# Side-chain changes in a nanobody against an Asgard MoaD/ThiS family protein

Target, a MoaD/ThiS family protein from the Asgard group: MLIRFKSFGPLRRLLTTSELTLEMPEDATVNDVIHTIIESSGSDARQLLYDSGKFSGNFIVLVNKTDVDRLDGLNTRLSPGDQVIVLPHVQGG

Starting nanobody, numbered sequentially along its chain: QVQLVESGGGLVQAGGSLRLSCAASRRTEGISSMAWFRQAPGKEREFVAKIYIFDDFTTYGDSVKGRFTISRDKGKNTVYLQMDSLKPEDTAVYYCAALGFSPARLRITTRTYWGQGTQVTVSS

The two are predicted to dock like this:
């Protein structure tokens, strides 16, 4: 299953490109995508996206323009052609 | 390439416990997660538990949450499934899986590697 990944702000600067295509299993979740990105990108992406072992509140994750907090969070299941976007969170807290 | 070998299956009484192990050997790809699946006769394969390598974050299937625990040895490529409060409906072949990945400039490909499975039978 093909998934499109896009990043902005500090994460965009860490990745060599802002857009990636991931070939994922049919049962893949947002967590699978994010963890695969981190394992492929190294410790700087890990430190940026995770704070004290938890996904940072400084970022919003979208699936097809919908915040995963309105879905099943990072455990949201993906469909073929879905786009996963990681954005900086603009709310100050 | 990733090779996976499961062990620890067997026969156990309902209410009992069992611990499965999965050793990964001779890999040339990165691994982002390891997981357990199970398949009972005449049923589709069911997700049981997953652990992510980077942070040891775990997820569980609804039917096993609170009874099963996935873990790994950080110094070794070994994943464990501790199964407690076993029920007859937990009877299945349990498969270890690993999500391997290969990055390229604009694309990451993944592949799921599977073990051969280990039988778990829970008697009434």
């Amino acid at each position: 299953m093909l998934i499109r990944f896009k990043s902005f702000g500090p994460l965009r600067r860490l990745l060599t490109t802002s857009e990636l295509t991931l070939e994922m299993p049919e049962d893949a979740t947002v967590n699978d995508v994010i963890h695969t990105i981190i394992e492929s990108s190294g410790s700087d992406a890990r430190q940026l996206l995770y704070d004290s072992g938890k996904f940072s509140g400084n970022f919003i994750v979208l699936v097809n323009k919908t915040d995963v907090d309105r879905l099943d969070g990072l455990n949201t299941r993906l469909s073929p052609g879905d786009q996963v976007i990681v954005l900086p969170h603009v709310q100050g807290g | 390439q990733v090779q996976l070998v499961e062990s620890g299956g067997g026969l156990v009484q309902a209410g009992g416990s069992l611990r499965l192990s999965c050793a990964a050997s001779r890999r040339t790809e990165g691994i982002s997660s390891m997981a357990w699946f199970r398949q009972a006769p005449g049923k589709e394969r069911e997700f049981v538990a997953k652990i992510y390598i980077f942070d040891d974050f775990t997820t569980y299937g609804d039917s096993v949450k609170g009874r099963f625990t996935i873990s790994r040895d950080k110094g070794k490529n070994t994943v464990y499934l501790q199964m407690d409060s076993l029920k007859p409906e937990d009877t299945a072949v349990y498969y270890c899986a690993a999500l391997g990945f290969s990055p390229a400039r604009l694309r990451i490909t993944t592949r799921t590697y599977w073990g051969q499975g280990t039988q778990v039978t829970v008697s009434s």

All structures and binding outcomes here were computed, and none was measured.

1. The predicted effect of Y52P, D55N and R107P on binding was severely detrimental, and the starting design remained the running best. In CDR2, Tyr52 had lain against target Asn31, Asp32 and His35 and hydrogen-bonded to Asp32, while Asp55 had bonded to His35. In CDR3, Arg107 had formed a salt bridge with target Glu23. The mutant could not be placed reliably on the target. Proline lacks these polar groups and constrains the backbone, so either proline may have contributed.

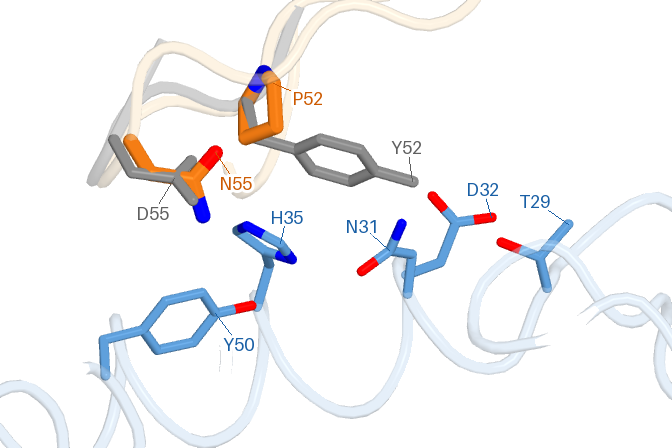
Y52P and D55N, laid onto the earlier design's pose near target Asn31, Asp32 and His35, with old side chains gray, new ones orange and target residues blue. Each close-up shows one of several predicted models, with close polar atoms joined by dashes; the text counts only contacts that most of the models share.

2. After F54S and T110V, the binder showed a predicted gain in affinity, and this mutant became the running best. Phe54 had spread across target His35, Ile38, Glu39, Arg46 and Tyr50. Serine kept only the contact and backbone hydrogen bond with Glu39, so the broad aromatic contact appeared dispensable. In CDR3, Val110 gave up threonine's hydroxyl bond to target Glu23 but retained the main-chain pairing, and touched Pro25 as well as Met24. These nonpolar neighbors plausibly suited valine, although the two changes were not separated.

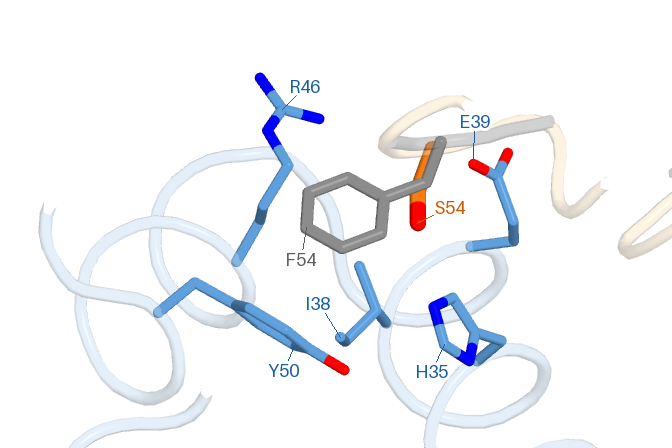
F54S beside target His35, Ile38, Glu39, Arg46 and Tyr50.

3. Y52S and I108L resulted in greatly weakened predicted binding, and both were discarded. Ile108 had paired its backbone with target Thr21 and Glu23, its side chain resting against Leu20, Leu22 and Thr36. No dependable complex emerged for the mutant. Serine was probably too short to replace the Tyr52 ring, and leucine, lacking isoleucine's β-branch, may have suited the strand pairing less well.

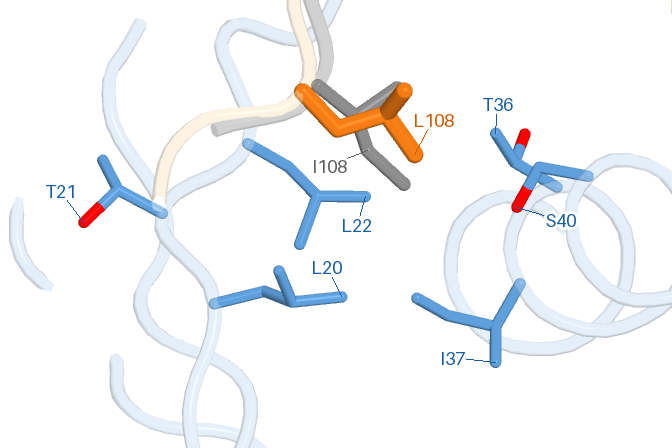
I108L among target Leu20, Thr21, Leu22 and Thr36.

4. The modelled effect of Y52N, I108V and T109M was strongly unfavorable, leaving the running best unchanged. The mutant's position on the target was too uncertain to assign contacts. Valine preserved the β-branch at 108 but offered less nonpolar surface, and methionine replaced a threonine that had touched target Glu23. Since Tyr52 was also removed, neither CDR3 change could be judged alone.

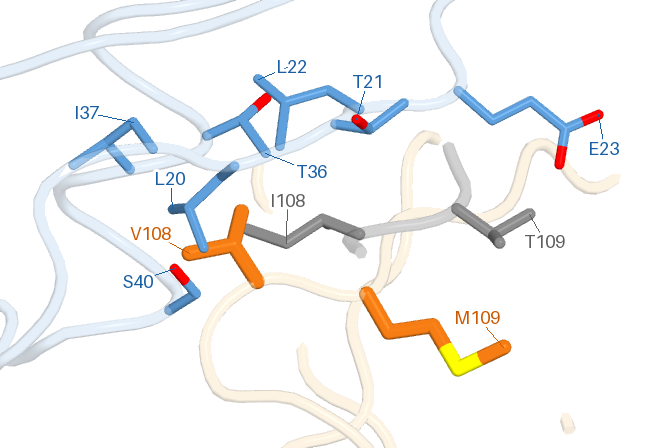
I108V and T109M along target Leu20 to Glu23.

5. After D55N, F101Y and L106A, the binder showed predicted parity with the running best, which was retained. Asn55 lost aspartate's hydrogen bond to target His35, but binder Ser54 formed one instead. Tyr101 kept phenylalanine's contacts with target Thr36, Glu39 and Ser40 and added a bond to the Glu39 backbone. Ala106 lost contact with target Thr17 while still pairing with Thr21 through its main chain. Small gains and losses may have cancelled.

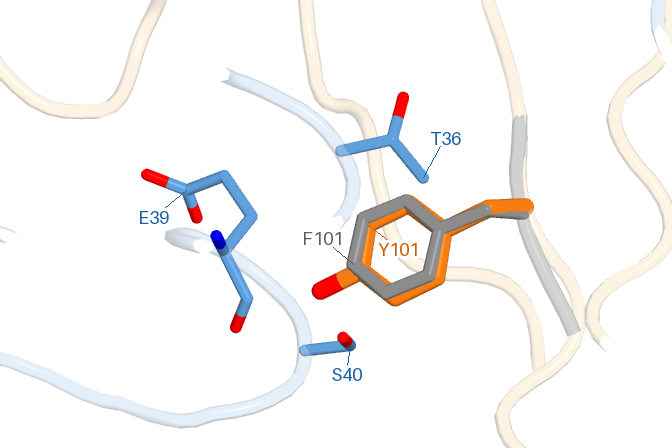
F101Y against target Thr36, Glu39 and Ser40.

6. The consequence of F57E, R105G and T112R was strengthened predicted binding, and all three entered the running best. In CDR2, Phe57 had only grazed target Asn31, whereas glutamate hydrogen-bonded to Asn31 and Tyr50. In CDR3, Arg105 had made no lasting contact; glycine brushed target Leu20, which binder Leu106 now also touched. Arg112 lay against target Pro25 more fully than threonine had. Giving polar target groups a hydrogen-bond acceptor was a plausible benefit, but no change was isolated.

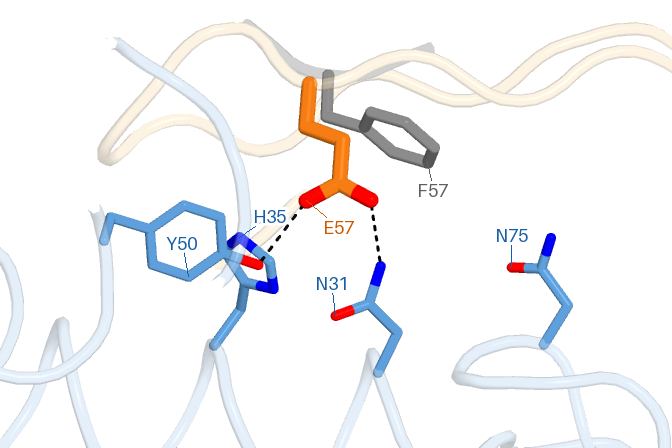
F57E near target Asn31, His35 and Tyr50.

7. The predicted effect of E57A, F101Y and R111T was neutral, and none was kept. Ala57 forfeited the bonds to target Asn31 and Tyr50, Tyr101 again bonded to the backbone of target Glu39, and neither residue at 111 engaged the target steadily. Either the tyrosine compensated, or the Glu57 bonds mattered less than their appearance suggested.

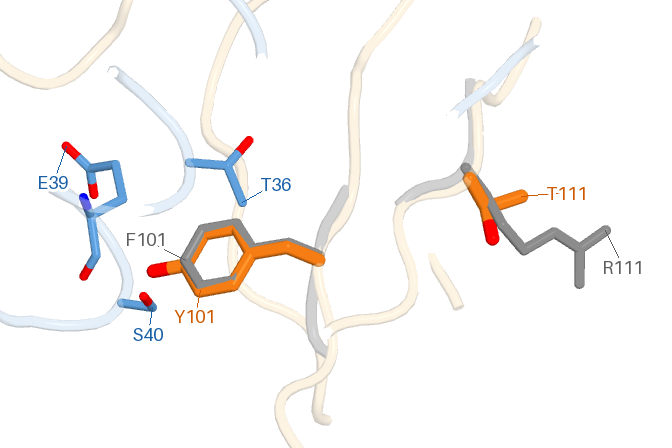
F101Y and R111T, shown with target Thr36, Glu39 and Ser40.

8. After S54D and R112K, computed affinity was about level with the running best, which stayed in place. Asp54 took over the hydrogen bond to target His35 from binder Asp55 and made a backbone bond with Arg46, but brought its negative charge close to Glu39. Lys112 kept the contact with target Pro25 and formed a salt bridge with Asp27. Repulsion at one site may have offset attraction at the other.

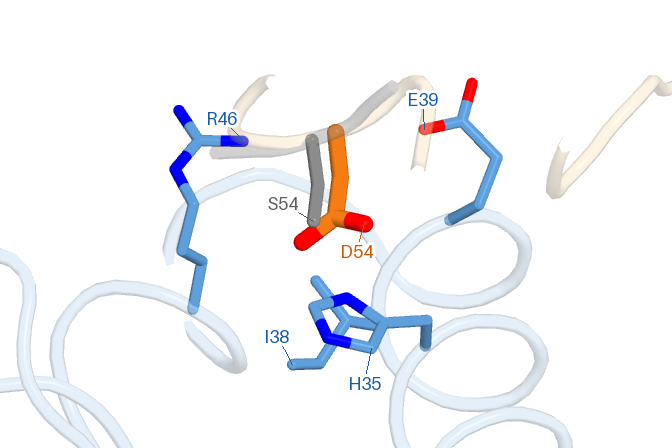
S54D among target His35, Ile38, Glu39 and Arg46.

9. I53V and L99F preserved predicted binding and were not carried forward. Valine, like isoleucine at this CDR2 position, only skimmed target Glu39. In CDR3, Phe99 touched target Pro25 where leucine had touched Asp32. Elsewhere, binder Asp55 gained a salt bridge to target Arg46, while binder Ser32 and Phe101 lost their interactions with Thr36. The contacts seemed to be redistributed without net benefit.

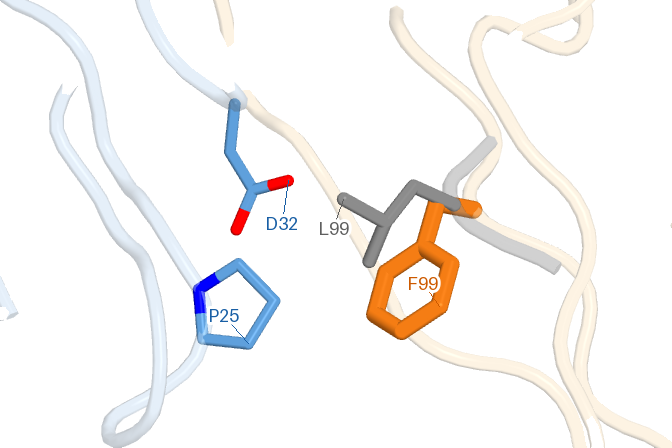
L99F near target Pro25 and Asp32.

10. The effect of Y52R and I53N on modelled binding was highly detrimental, and the pair was rejected. Tyr52 had hydrogen-bonded to both the side chain and backbone of target Asp32. Arginine touched only His35 and formed no salt bridge with Asp32, despite its complementary charge. Binder Ser32, Asp55 and Glu57 also lost hydrogen bonds. Asn53 remained marginal to the interface, which pointed to position 52 as the likelier cause.

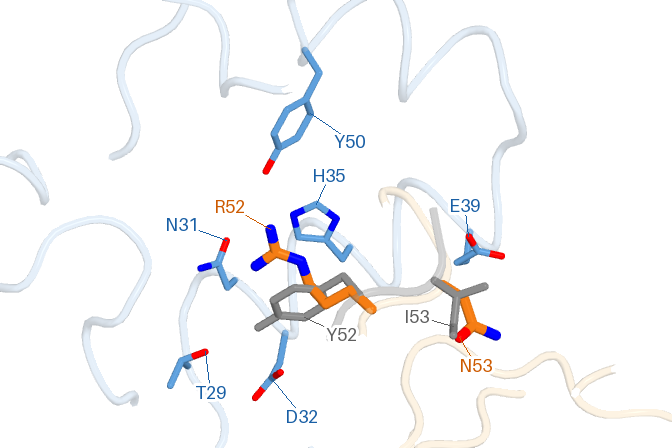
Y52R and I53N near target Asn31, Asp32, His35 and Glu39.

11. After Y52L and L106I, the binder showed a large predicted loss in affinity relative to the running best, which stood. Leu52 retained contact with target His35 but none with Asn31 or Asp32. Ile106 kept its pairing with target Thr21 and its contact with Thr17, losing Leu20. Alanine had been tolerated at 106 in mutant 5, so the missing tyrosine probably mattered more.

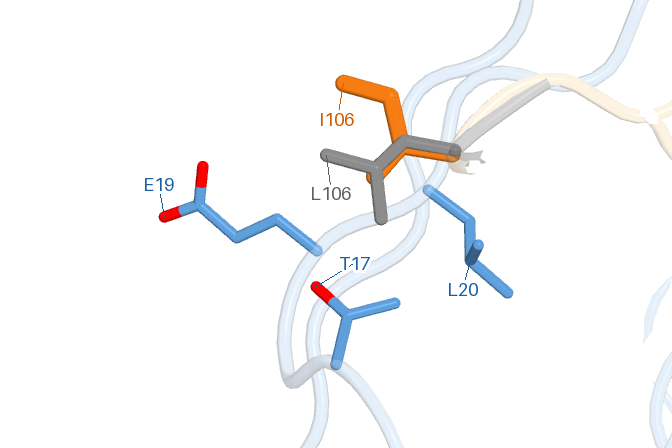
L106I beside target Thr17, Glu19 and Leu20.

12. L99K and V110I led to much weaker predicted binding, and neither was adopted. Lys99 formed a salt bridge with target Asp32, and Ile110 added Thr36 to valine's contacts. However, Tyr52 no longer rested against Asp32, and binder Ser32 lost its bond to Thr36. Binder Lys50 had paired with Asp32 in the starting design, so a second lysine may have crowded the site. The contacts did not fully explain so large a loss.

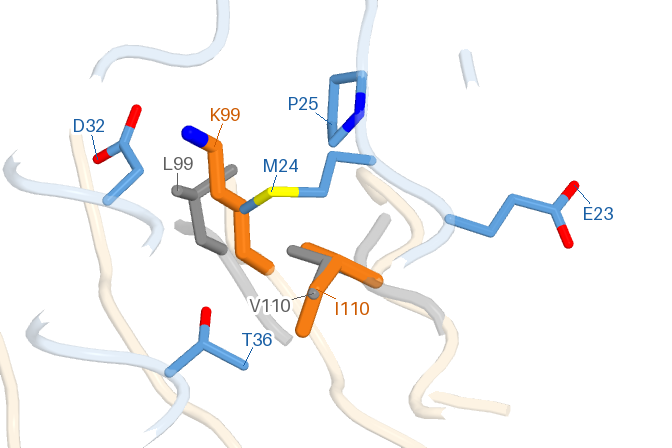
V110I and L99K near target Met24, Pro25, Asp32 and Thr36.

13. The computed effect of S54N and R112N was unfavorable, so the running best was kept. Asn54 touched target His35, Ile38 and Arg46 and retained the backbone bond to Glu39, while Asn112 still touched Pro25. The contacts gave no clear reason for the decline. Removing a positive charge near target Asp27 was one possibility, consistent with the tolerance of lysine in mutant 8.

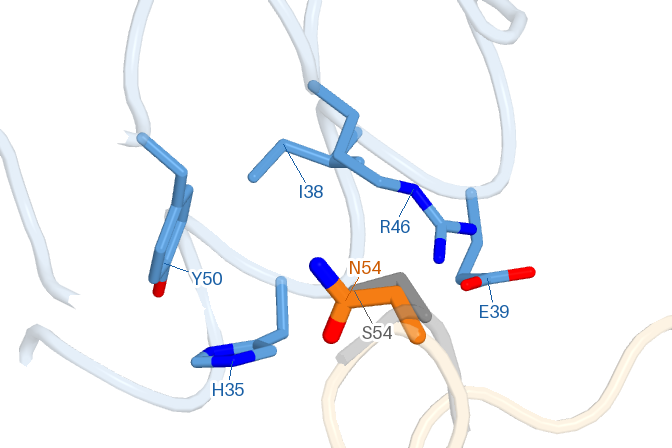
S54N among target His35, Ile38, Glu39, Arg46 and Tyr50.

14. After S32T and I53L, predicted affinity matched that of the running best, and neither change was retained. In CDR1, Thr32 kept serine's hydrogen bond to target Thr36 and lay against His35 and Thr36 instead of Glu39. Leu53 scarcely reached target Glu39, and binder Arg112 lost contact with Pro25. These conservative changes apparently left the important interactions intact.

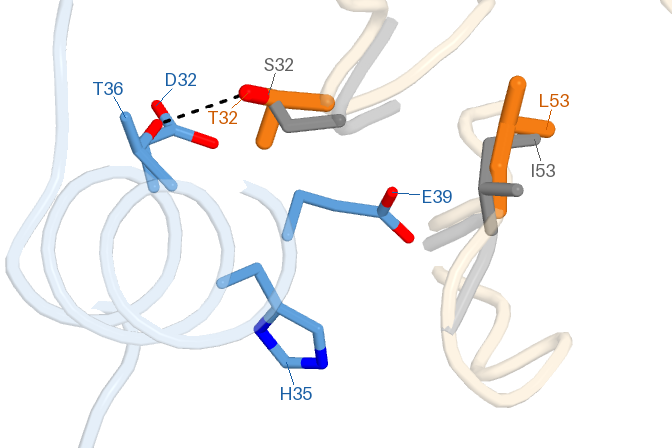
S32T and I53L near target His35, Thr36 and Glu39.

15. The consequence of S54A and D55E was stronger predicted binding, making this mutant the running best. Ala54 kept the backbone bond to target Glu39 and touched Arg46. Glu55 exchanged aspartate's bond to His35 for a salt bridge with Arg46 and contact with Tyr50. Binder Glu57 also settled against Tyr50, and Ile108 against Thr36, although binder Ser32 lost its bond to Thr36. Glutamate's longer reach may have helped, but aspartate had also reached Arg46 in mutants 9 and 12, so the bridge alone was an incomplete explanation.

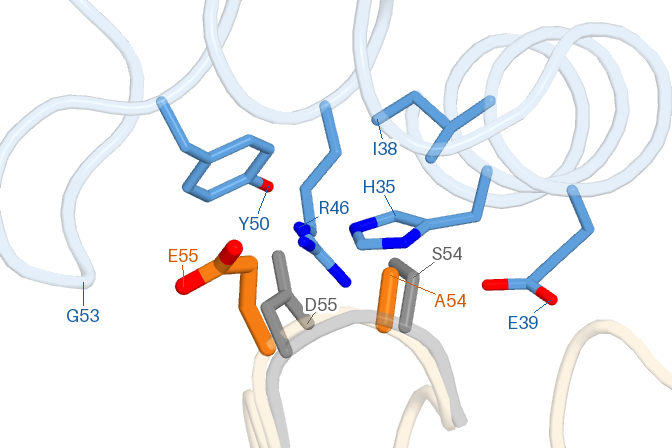
S54A and D55E near target His35, Glu39, Arg46 and Tyr50.

16. The predicted effect of Y52F and V110P was severely detrimental, and both were set aside. Phe52 preserved the ring contacts with target Asn31, Asp32 and His35 but lost the hydrogen bonds to Asp32. Pro110, having no amide hydrogen, lost the main-chain pairing with target Glu23 and touched only Met24. Binder Leu106 and Ile108 also lost contacts. Either the missing hydroxyl or the interrupted strand pairing could have been responsible.

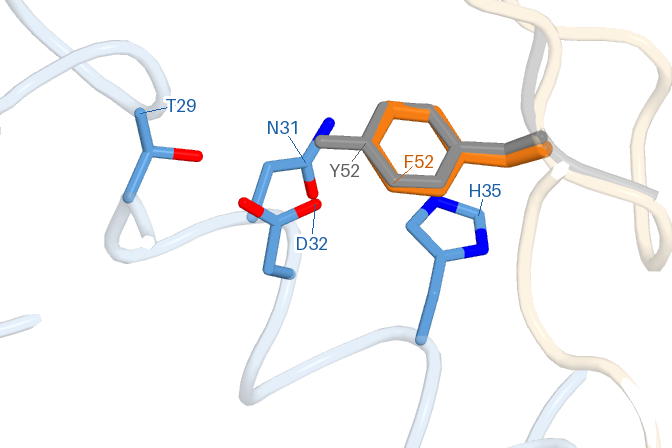
Y52F beside target Thr29, Asn31, Asp32 and His35.

The best design overall was mutant 15, carrying F54A, D55E, F57E, R105G, T110V and T112R. It had a confidently modelled interface and was predicted to bind far better than the starting nanobody.

Final sequence: QVQLVESGGGLVQAGGSLRLSCAASRRTEGISSMAWFRQAPGKEREFVAKIYIAEDETTYGDSVKGRFTISRDKGKNTVYLQMDSLKPEDTAVYYCAALGFSPAGLRITVRRYWGQGTQVTVSS

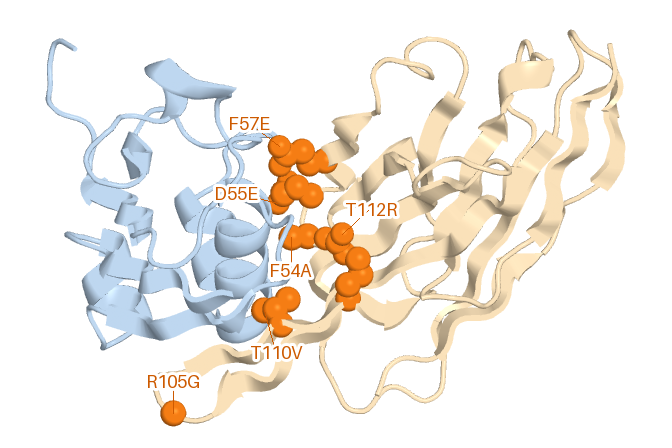
The final complex, with the target pale blue, the binder pale orange and side chains that differ from the start as orange spheres.

The predictions favored a binder that engaged both a target strand and the neighboring helix. In CDR3, positions 106, 108 and 110 paired their backbones with target Thr21 and Glu23, with nonpolar Ile108 and Val110 covering Leu22, Met24, Pro25 and Thr36. An aromatic ring at 101 lay on the helix at Thr36, Glu39 and Ser40, and a basic residue at 112 could reach Asp27.

In CDR2, the predictions favored tyrosine at 52, with its ring against target Asn31 and His35 and its hydroxyl available to Asp32, which also paired with binder Lys50. Every mutant lacking Tyr52 fared far worse, although each carried other changes. The best combination placed a small residue at 54, glutamate at 55 facing target Arg46, and a possibly dispensable glutamate at 57 facing Asn31, His35 and Tyr50. The predictions argued against replacing Tyr52, putting proline in the paired CDR3 strand and, more tentatively, adding lysine at 99 or removing the charge at 112. Additional contacts alone did not reliably improve predicted binding.